User: What is the target, and where does the binder sit on it?

Reply: It is an ABM domain-containing protein from Chloroflexota, and the sequence may cover just one domain. The site combines a strand, nearby helices and the loops linking them.

User: Here is the target sequence: MICYTTTFLAVPGFEKEVMTILREHVKQSKKEQGLIASQAYRSETEPRRFFVYHVFTDSADNDVRRATKFYGEYILASLHGMFDTESLLMDRYQPITEVDSRHLKTTGA

And the starting design, a 65-residue minibinder: MVIKMSISRVKVKDENGNIVTKYMVIFYTDDGKAQAFIIDESEVTDETLEKLRKEFEEFLKAKSQ

Backbone model:
């Protein structure tokens, strides 16, 4: 199990467009084979900075295929021209606790 | 349809925690379809780029079905 993280700066004036695209990406990523969890966040102190993570069931060594799953139609391609590529940083984390996607959203009941 | 390509440098932390530069290759069309690949500097070759372009072409065929 692997958690892949990405952070980047939106080009000034594209923050709202980036938010819209990331919402759709997270929604559609739930159909991605082997994806356990995904979330997107906007920084409270740097309004142009965004953070996205994806948790996958395997740790496949094929970086091209993994990159395609992370950066498919809605992440990098749909954001083309809307983020500063020099600001992009990708990182990898091992989960140290169980990821429970069944409890990601509750009504408080 | 016309397939366009862009190549940019990106920063990736490797398994040892070092920040390394990799290359992000984006293939895209004017109607908004796109696919991105992250590859090593040594993989930035005409052979690899053509291989990735053909993979994007297969992605486009799958989307049109």
């Amino acid at each position: 199990m692997i958690c892949y993280t990405t952070t980047f700066l939106a080009v000034p004036g594209f923050e709202k467009e980036v938010m819209t695209i990331l919402r759709e990406h997270v929604k559609q990523s739930k159909k991605e084979q082997g994806l356990i969890a995904s979330q997107a966040y906007r920084s409270e102190t740097e309004p142009r900075r965004f953070f996205v993570y994806h948790v996958f069931t395997d740790s496949a060594d094929n970086d091209v295929r993994r990159a395609t799953k992370f950066y498919g139609e809605y992440i990098l391609a749909s954001l083309h021209g809307m983020f500063d590529t020099e600001s992009l940083l990708m990182d990898r984390y091992q989960p140290i606790t169980e990821v429970d996607s069944r409890h990601l959203k509750t009504t408080g009941a | 349809m016309v397939i366009k390509m862009s190549i940019s440098r990106v920063k990736v932390k490797d398994e040892n925690g070092n920040i390394v530069t990799k290359y992000m290759v984006i293939f895209y069309t004017d109607d908004g379809k796109a696919q991105a690949f992250i590859i090593d500097e040594s993989e930035v070759t005409d052979e690899t780029l053509e291989k990735l372009r053909k993979e994007f072409e297969e992605f486009l065929k799958a989307k049109s079905q």

How do they meet?

Reply: The binder's first strand pairs with the target's backbone from Leu88 to Met90, while its second and third strands lie against the target's Leu76, Ala77, His80 and Phe83. All structures and changes in binding here are predictions, not measurements.

User: How does a candidate with Met24Leu, Glu41Pro and Leu52Lys fare?

Reply: It outperforms the starting design in silico and becomes the working design. On the binder's second strand, Met24 touches the target's Leu76 and Phe83, whereas leucine keeps only Phe83. The binder's Ser8 also gains a hydrogen bond to the target's Thr85. Positions 41, in a loop, and 52, in the helix, have no lasting target contact, so any effect is probably indirect. No single mutation can take the credit.

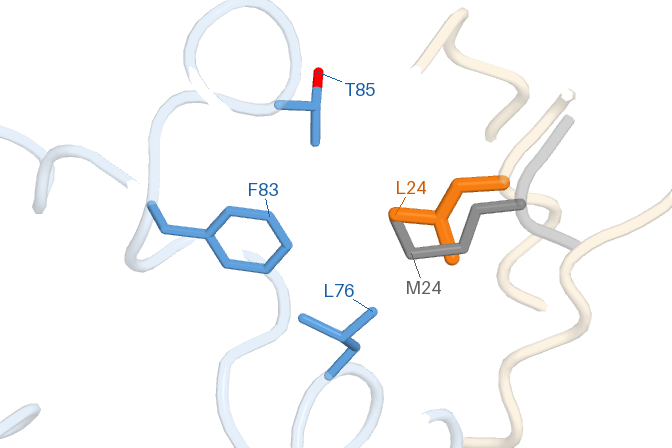
Met24Leu beside the target's Leu76, Phe83 and Thr85, with the old side chain gray, the new one orange and target residues blue. Here and below, any dashes link polar atoms that lie close in one sampled model; a bond that most other predictions lack is treated as absent in the text.

User: What about Lys11Trp, Tyr28Phe and Ala36Asn?

Reply: This candidate underperforms badly in silico and is dropped. In the working design, Lys11 bonds through its backbone to the target's Met90, Tyr28 rests on the target's His80, and Ala36 fits against its Glu73, Leu76 and Ala77. The candidate has no reliable pose, so new contacts are unknown. Asparagine may crowd that helix face, though the bulky tryptophan or the lost tyrosine hydroxyl could also be responsible.

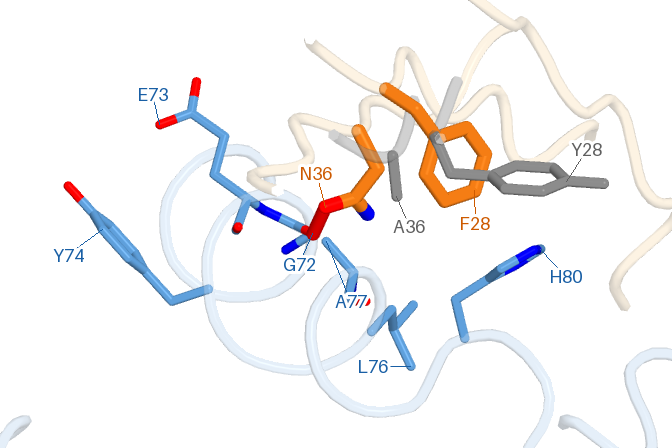
Ala36Asn and Tyr28Phe with the target's Glu73, Leu76, Ala77 and His80.

User: And Arg9Lys, Val10Tyr and Ile26Val?

Reply: In silico it underperforms, so the working design stands. Beforehand, the binder's Arg9 grazes the target's Thr85 and Glu86, Val10 meets Leu88, and Ile26 meets His80. The candidate cannot be placed with confidence. Tyrosine might be too large for valine's place on the pairing strand, but that is only an inference.

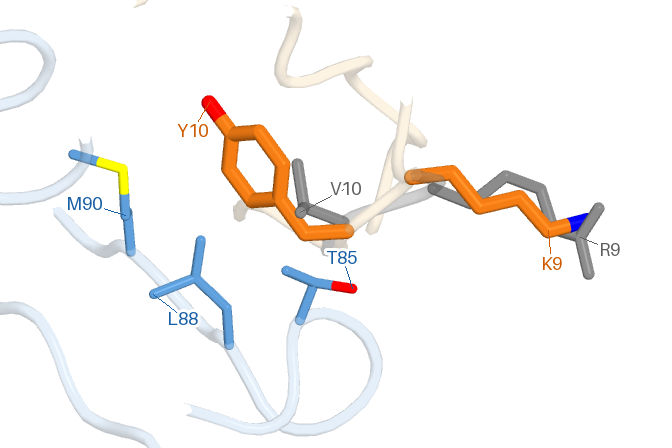
Val10Tyr and Arg9Lys near the target's Thr85, Leu88 and Met90.

User: What does Ser8Gly do alone?

Reply: It underperforms in silico and is not kept. Ser8, on the binder's first strand, touches and hydrogen-bonds to the target's Thr85. Glycine has no side chain to offer, so losing that bond may be the cost in this design, although the new pose is too uncertain to check.

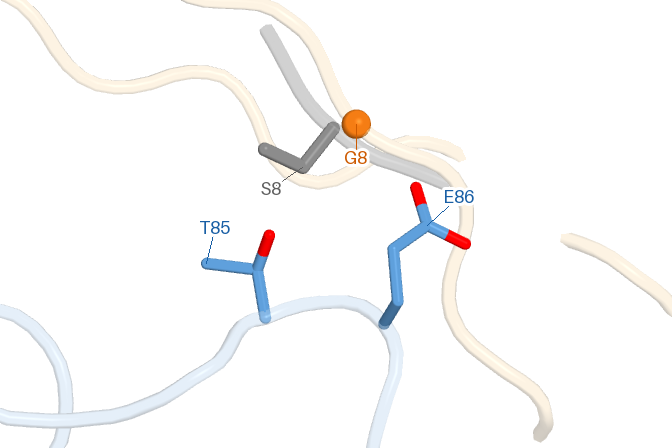
Ser8Gly next to the target's Thr85 and Glu86.

User: How about Lys13Glu, Glu15Met and Phe37Tyr?

Reply: The combination underperforms in silico and is set aside. The binder's Lys13 forms a salt bridge with the target's Asp91, and glutamate would put like charges together. Binder residues Glu15 and Phe37 only brush the target's Arg92 and Glu73, respectively. Repulsion is a plausible explanation, but no dependable pose supports it.

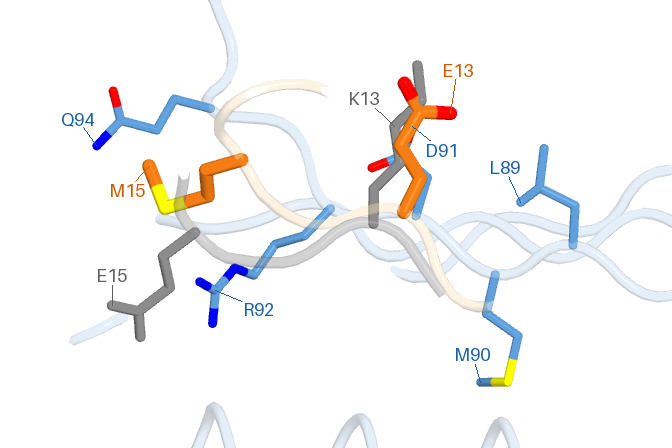
Lys13Glu and Glu15Met with the target's Met90, Asp91 and Arg92.

User: What happens with Ser8Met, Val12Leu and Gln35Arg?

Reply: The candidate underperforms by a wide margin in silico, leaving the working design unchanged. Methionine gives up serine's hydrogen bond to the target's Thr85, leucine adds bulk where Val12 meets the target's Met90, and arginine replaces a third-strand glutamine that skims the target's Ala77. Changing the pairing strand twice may spoil its fit, but the pose is unresolved.

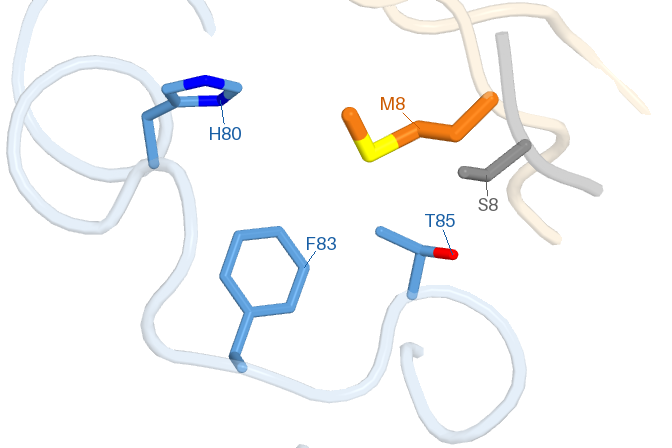
Ser8Met near the target's His80, Phe83 and Thr85.

User: And Lys13Arg by itself?

Reply: It outperforms the working design in silico and is carried forward. Like lysine, arginine bonds through its backbone to the target's Met90, and lies against Asp91 in a salt bridge. The contacts alone do not explain the gain, though arginine's broad guanidinium group may engage the carboxylate better.

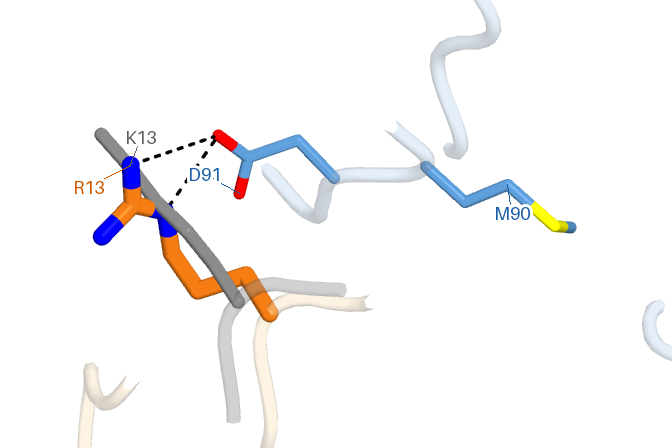
Lys13Arg with the target's Met90 and Asp91.

User: What about Ser8Lys with Ile26Val?

Reply: It roughly matches the working design in silico and is not adopted. The binder's Ser8 now touches the target's Thr85 without a hydrogen bond, and lysine keeps that contact. Valine likewise keeps isoleucine's contact with the target's His80. Both seem tolerated, unless their effects cancel.

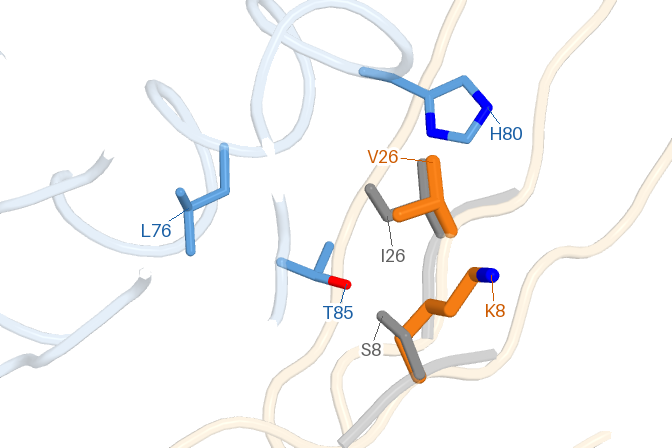
Ile26Val and Ser8Lys near the target's Leu76, His80 and Thr85.

User: How do Val10Ile and Glu15Asp do?

Reply: Together they outperform the working design in silico, and both are kept. Isoleucine stays against the target's Leu88, offering a little more nonpolar surface. In the binder's loop, Glu15 hardly reaches the target's Arg92, whereas aspartate forms salt bridges with Arg92 and Arg65. The binder's Ile19 also regains contact with the target's Leu89. The shorter acid may hold its charge in a better position, but either mutation could drive the gain.

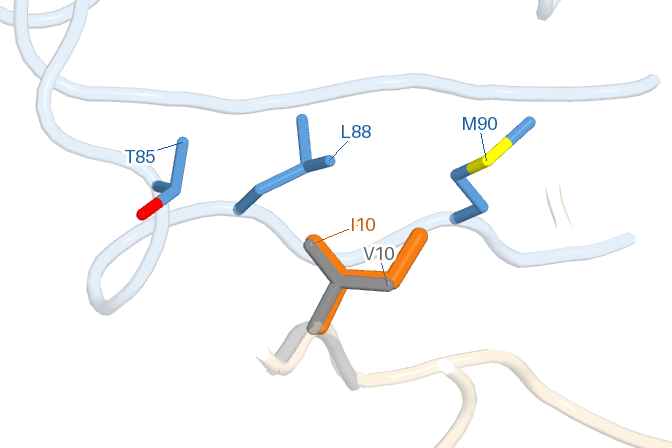
Val10Ile beside the target's Thr85, Leu88 and Met90.

User: And Ser6Thr, Ile26Val and Asp40Pro?

Reply: That set underperforms in silico and is discarded. On the first strand, threonine turns a faint contact with the target's His80 into a hydrogen bond, and Val26 still touches that histidine. The binder's Arg9 even gains a salt bridge to the target's Glu86. These contacts do not explain the loss. Proline may strain the binder's loop, although position 40 has no persistent target contact either way.

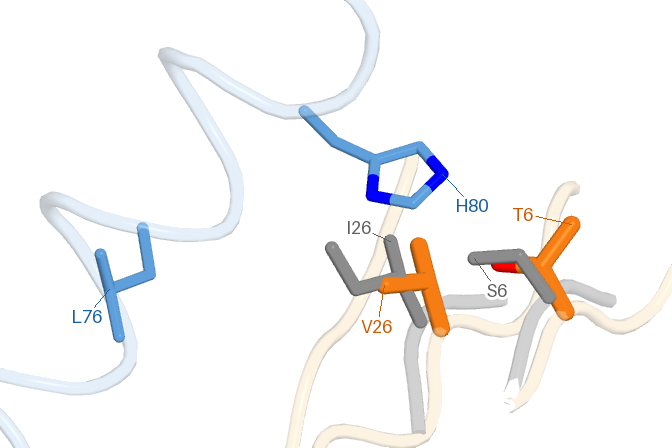
Ile26Val and Ser6Thr with the target's Leu76 and His80.

User: What if Ile26Val comes with Glu50Ala and Glu55Arg?

Reply: This candidate outperforms the working design in silico and replaces it. Valine preserves the contact with the target's His80, while positions 50 and 55, in the binder's helix, make no stable target contact before or after. The interface offers no clear explanation. Since Val26 appears in candidates with differing outcomes, the helix mutations may matter, perhaps through stability or overall charge.

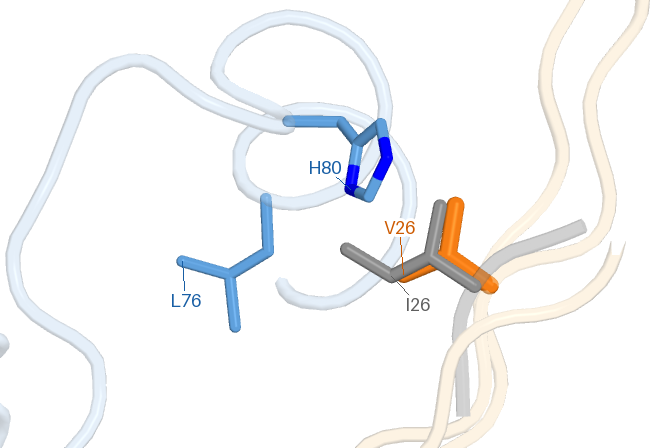
Ile26Val near the target's Leu76 and His80.

User: How about Ala34Ile and Phe37Asn?

Reply: They leave performance about level in silico, and neither is kept. On the third strand, isoleucine retains alanine's contact with the target's Ala77 and also reaches His80. Asparagine, like phenylalanine, just skims the target's Glu73. There appears to be room at position 34, with no evident reward for filling it.

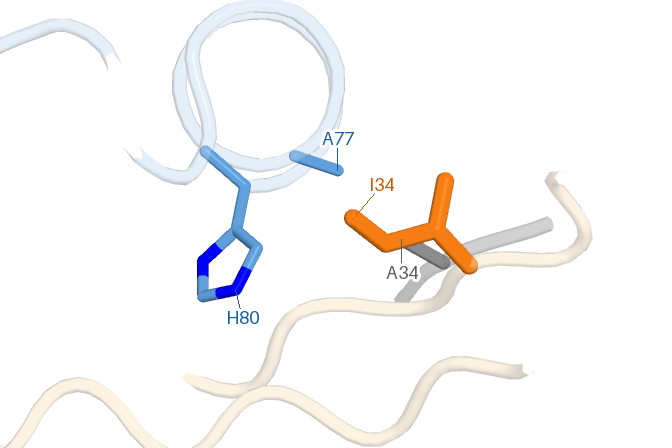
Ala34Ile with the target's Ala77 and His80.

User: And Ala36Val with Phe37Val?

Reply: The pair underperforms severely in silico and is rejected. Ala36 sits against the target's Glu73 and Ala77, and valine adds Leu76. However, the binder's Leu24 loses the contact it now has with Leu76, and Ala34 loses Ala77. Position 37 still only grazes Glu73. A larger residue at 36 may wedge the binder's sheet off the helix, which would also fit the Ala36Asn candidate, though neither mutation is tested alone.

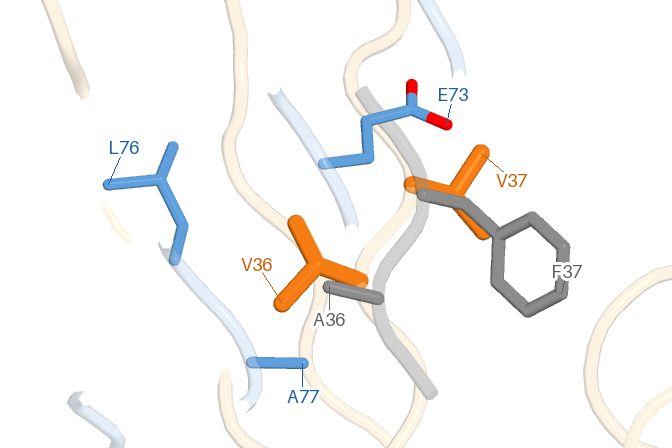
Ala36Val and Phe37Val with the target's Glu73, Leu76 and Ala77.

User: What does Ser8Gly do in the current working design?

Reply: Here it outperforms the working design in silico and is adopted. Serine rests on the target's Thr85, which glycine scarcely touches, but the binder's Ile10 now reaches Thr85 and its Arg9 settles against Glu86. Removing the side chain may let the strand nestle closer. Unlike in the earlier Ser8Gly candidate, there is no hydrogen bond to give up, which could explain the opposite outcomes.

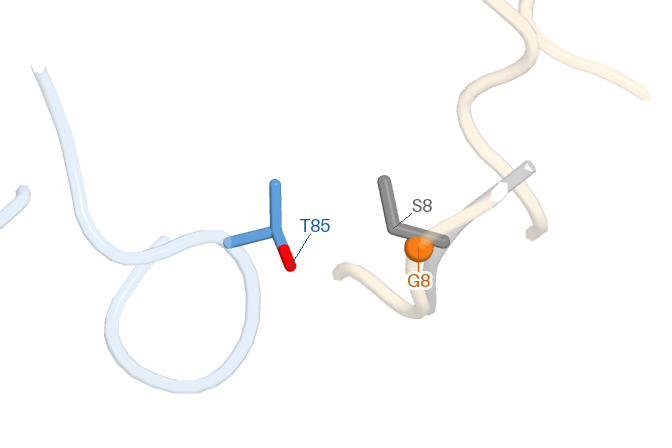
Ser8Gly beside the target's Thr85.

User: What about Met5Arg and Lys11Arg?

Reply: The result is essentially a tie in silico, so the working design stays. Binder position 5 has no regular target contact with either residue. Arg11 repeats lysine's backbone bonds to the target's Leu88 and Met90 and its contact with Leu89. Either long, flexible side chain seems to serve.

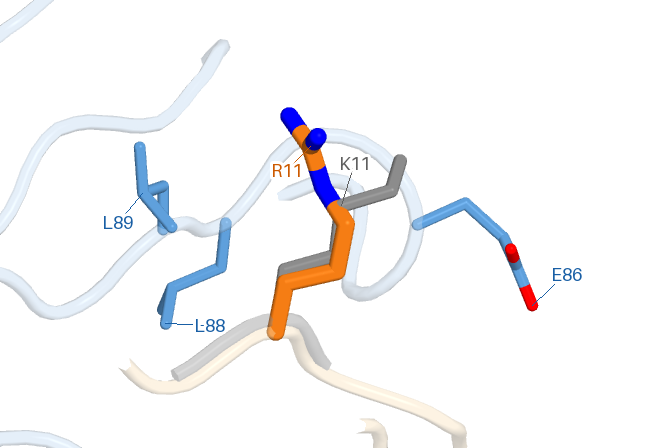
Lys11Arg near the target's Glu86, Leu88 and Leu89.

User: And Leu24Lys with Ile38Met?

Reply: In silico this candidate underperforms heavily and is dropped. Ile38, on the third strand, touches the target's Glu73 and Met90 and makes a backbone hydrogen bond to Glu73, whereas methionine holds no consistent contact. Lys24 still meets the target's Leu76, but brings charge to a nonpolar patch. The binder shifts, with Arg9 no longer resting on the target's Glu86, nor Ile10 on Thr85. Either mutation could be disturbing the hydrophobic fit.

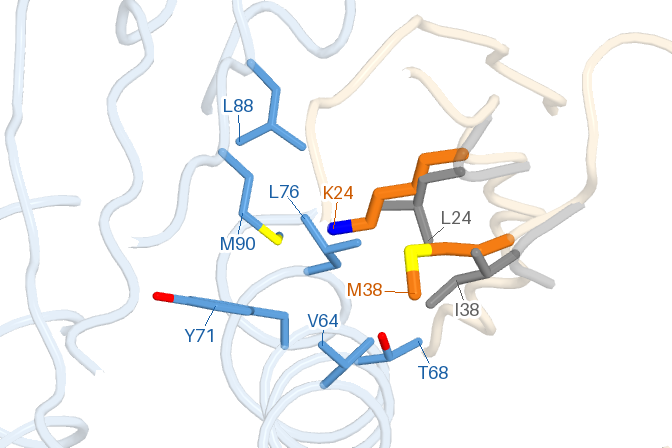
Ile38Met and Leu24Lys near the target's Leu76, Leu88 and Met90, with the old binder overlaid on the new pose.

User: Which design is best overall?

Reply: The working design carrying Ser8Gly, Val10Ile, Lys13Arg, Glu15Asp, Met24Leu, Ile26Val, Glu41Pro, Glu50Ala, Leu52Lys and Glu55Arg. It far outperforms the start in silico, with a confidently predicted interface.

Its sequence is: MVIKMSIGRIKVRDDNGNIVTKYLVVFYTDDGKAQAFIIDPSEVTDETLAKKRKRFEEFLKAKSQ

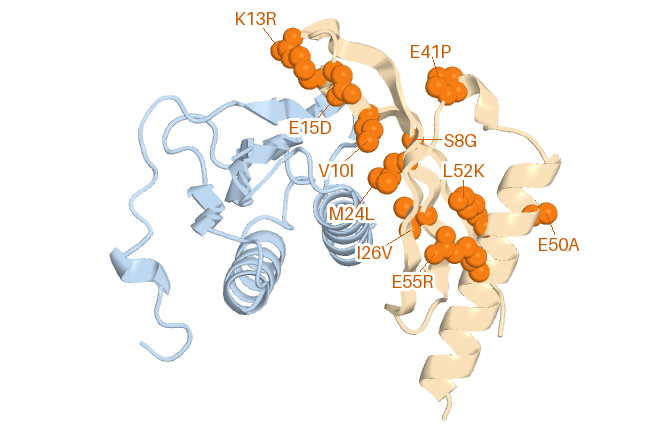
The final complex, with the target pale blue, the binder pale orange and side chains that differ from the start as orange spheres.

User: So what does this target want from a binder?

Reply: The predictions favor a strand that pairs, through binder positions 11 and 13, with the target's Leu88 and Met90. Along it, the binder's aliphatic Ile10 and Val12 cover those same residues, while Lys11 and the neighboring Ile19 meet Leu89. Complementary charges flank the pairing: the binder's Arg9, Arg13 and Asp15 face the target's Glu86, Asp91 and Arg92, respectively.

Across the sheet, they favor nonpolar Leu24 and Ile38 against the target's Leu76 and Met90, Val26 and Tyr28 against its His80, and a small alanine at 36 against its helix. Glycine at 8 is favored only in the later design, where serine makes no hydrogen bond.

The things to avoid are less certain, since they come from combined mutations: extra bulk at binder position 36, an aromatic at 10, an acid at 13, and charge at 24 alongside methionine at 38. Added contacts alone do not guarantee better predicted binding.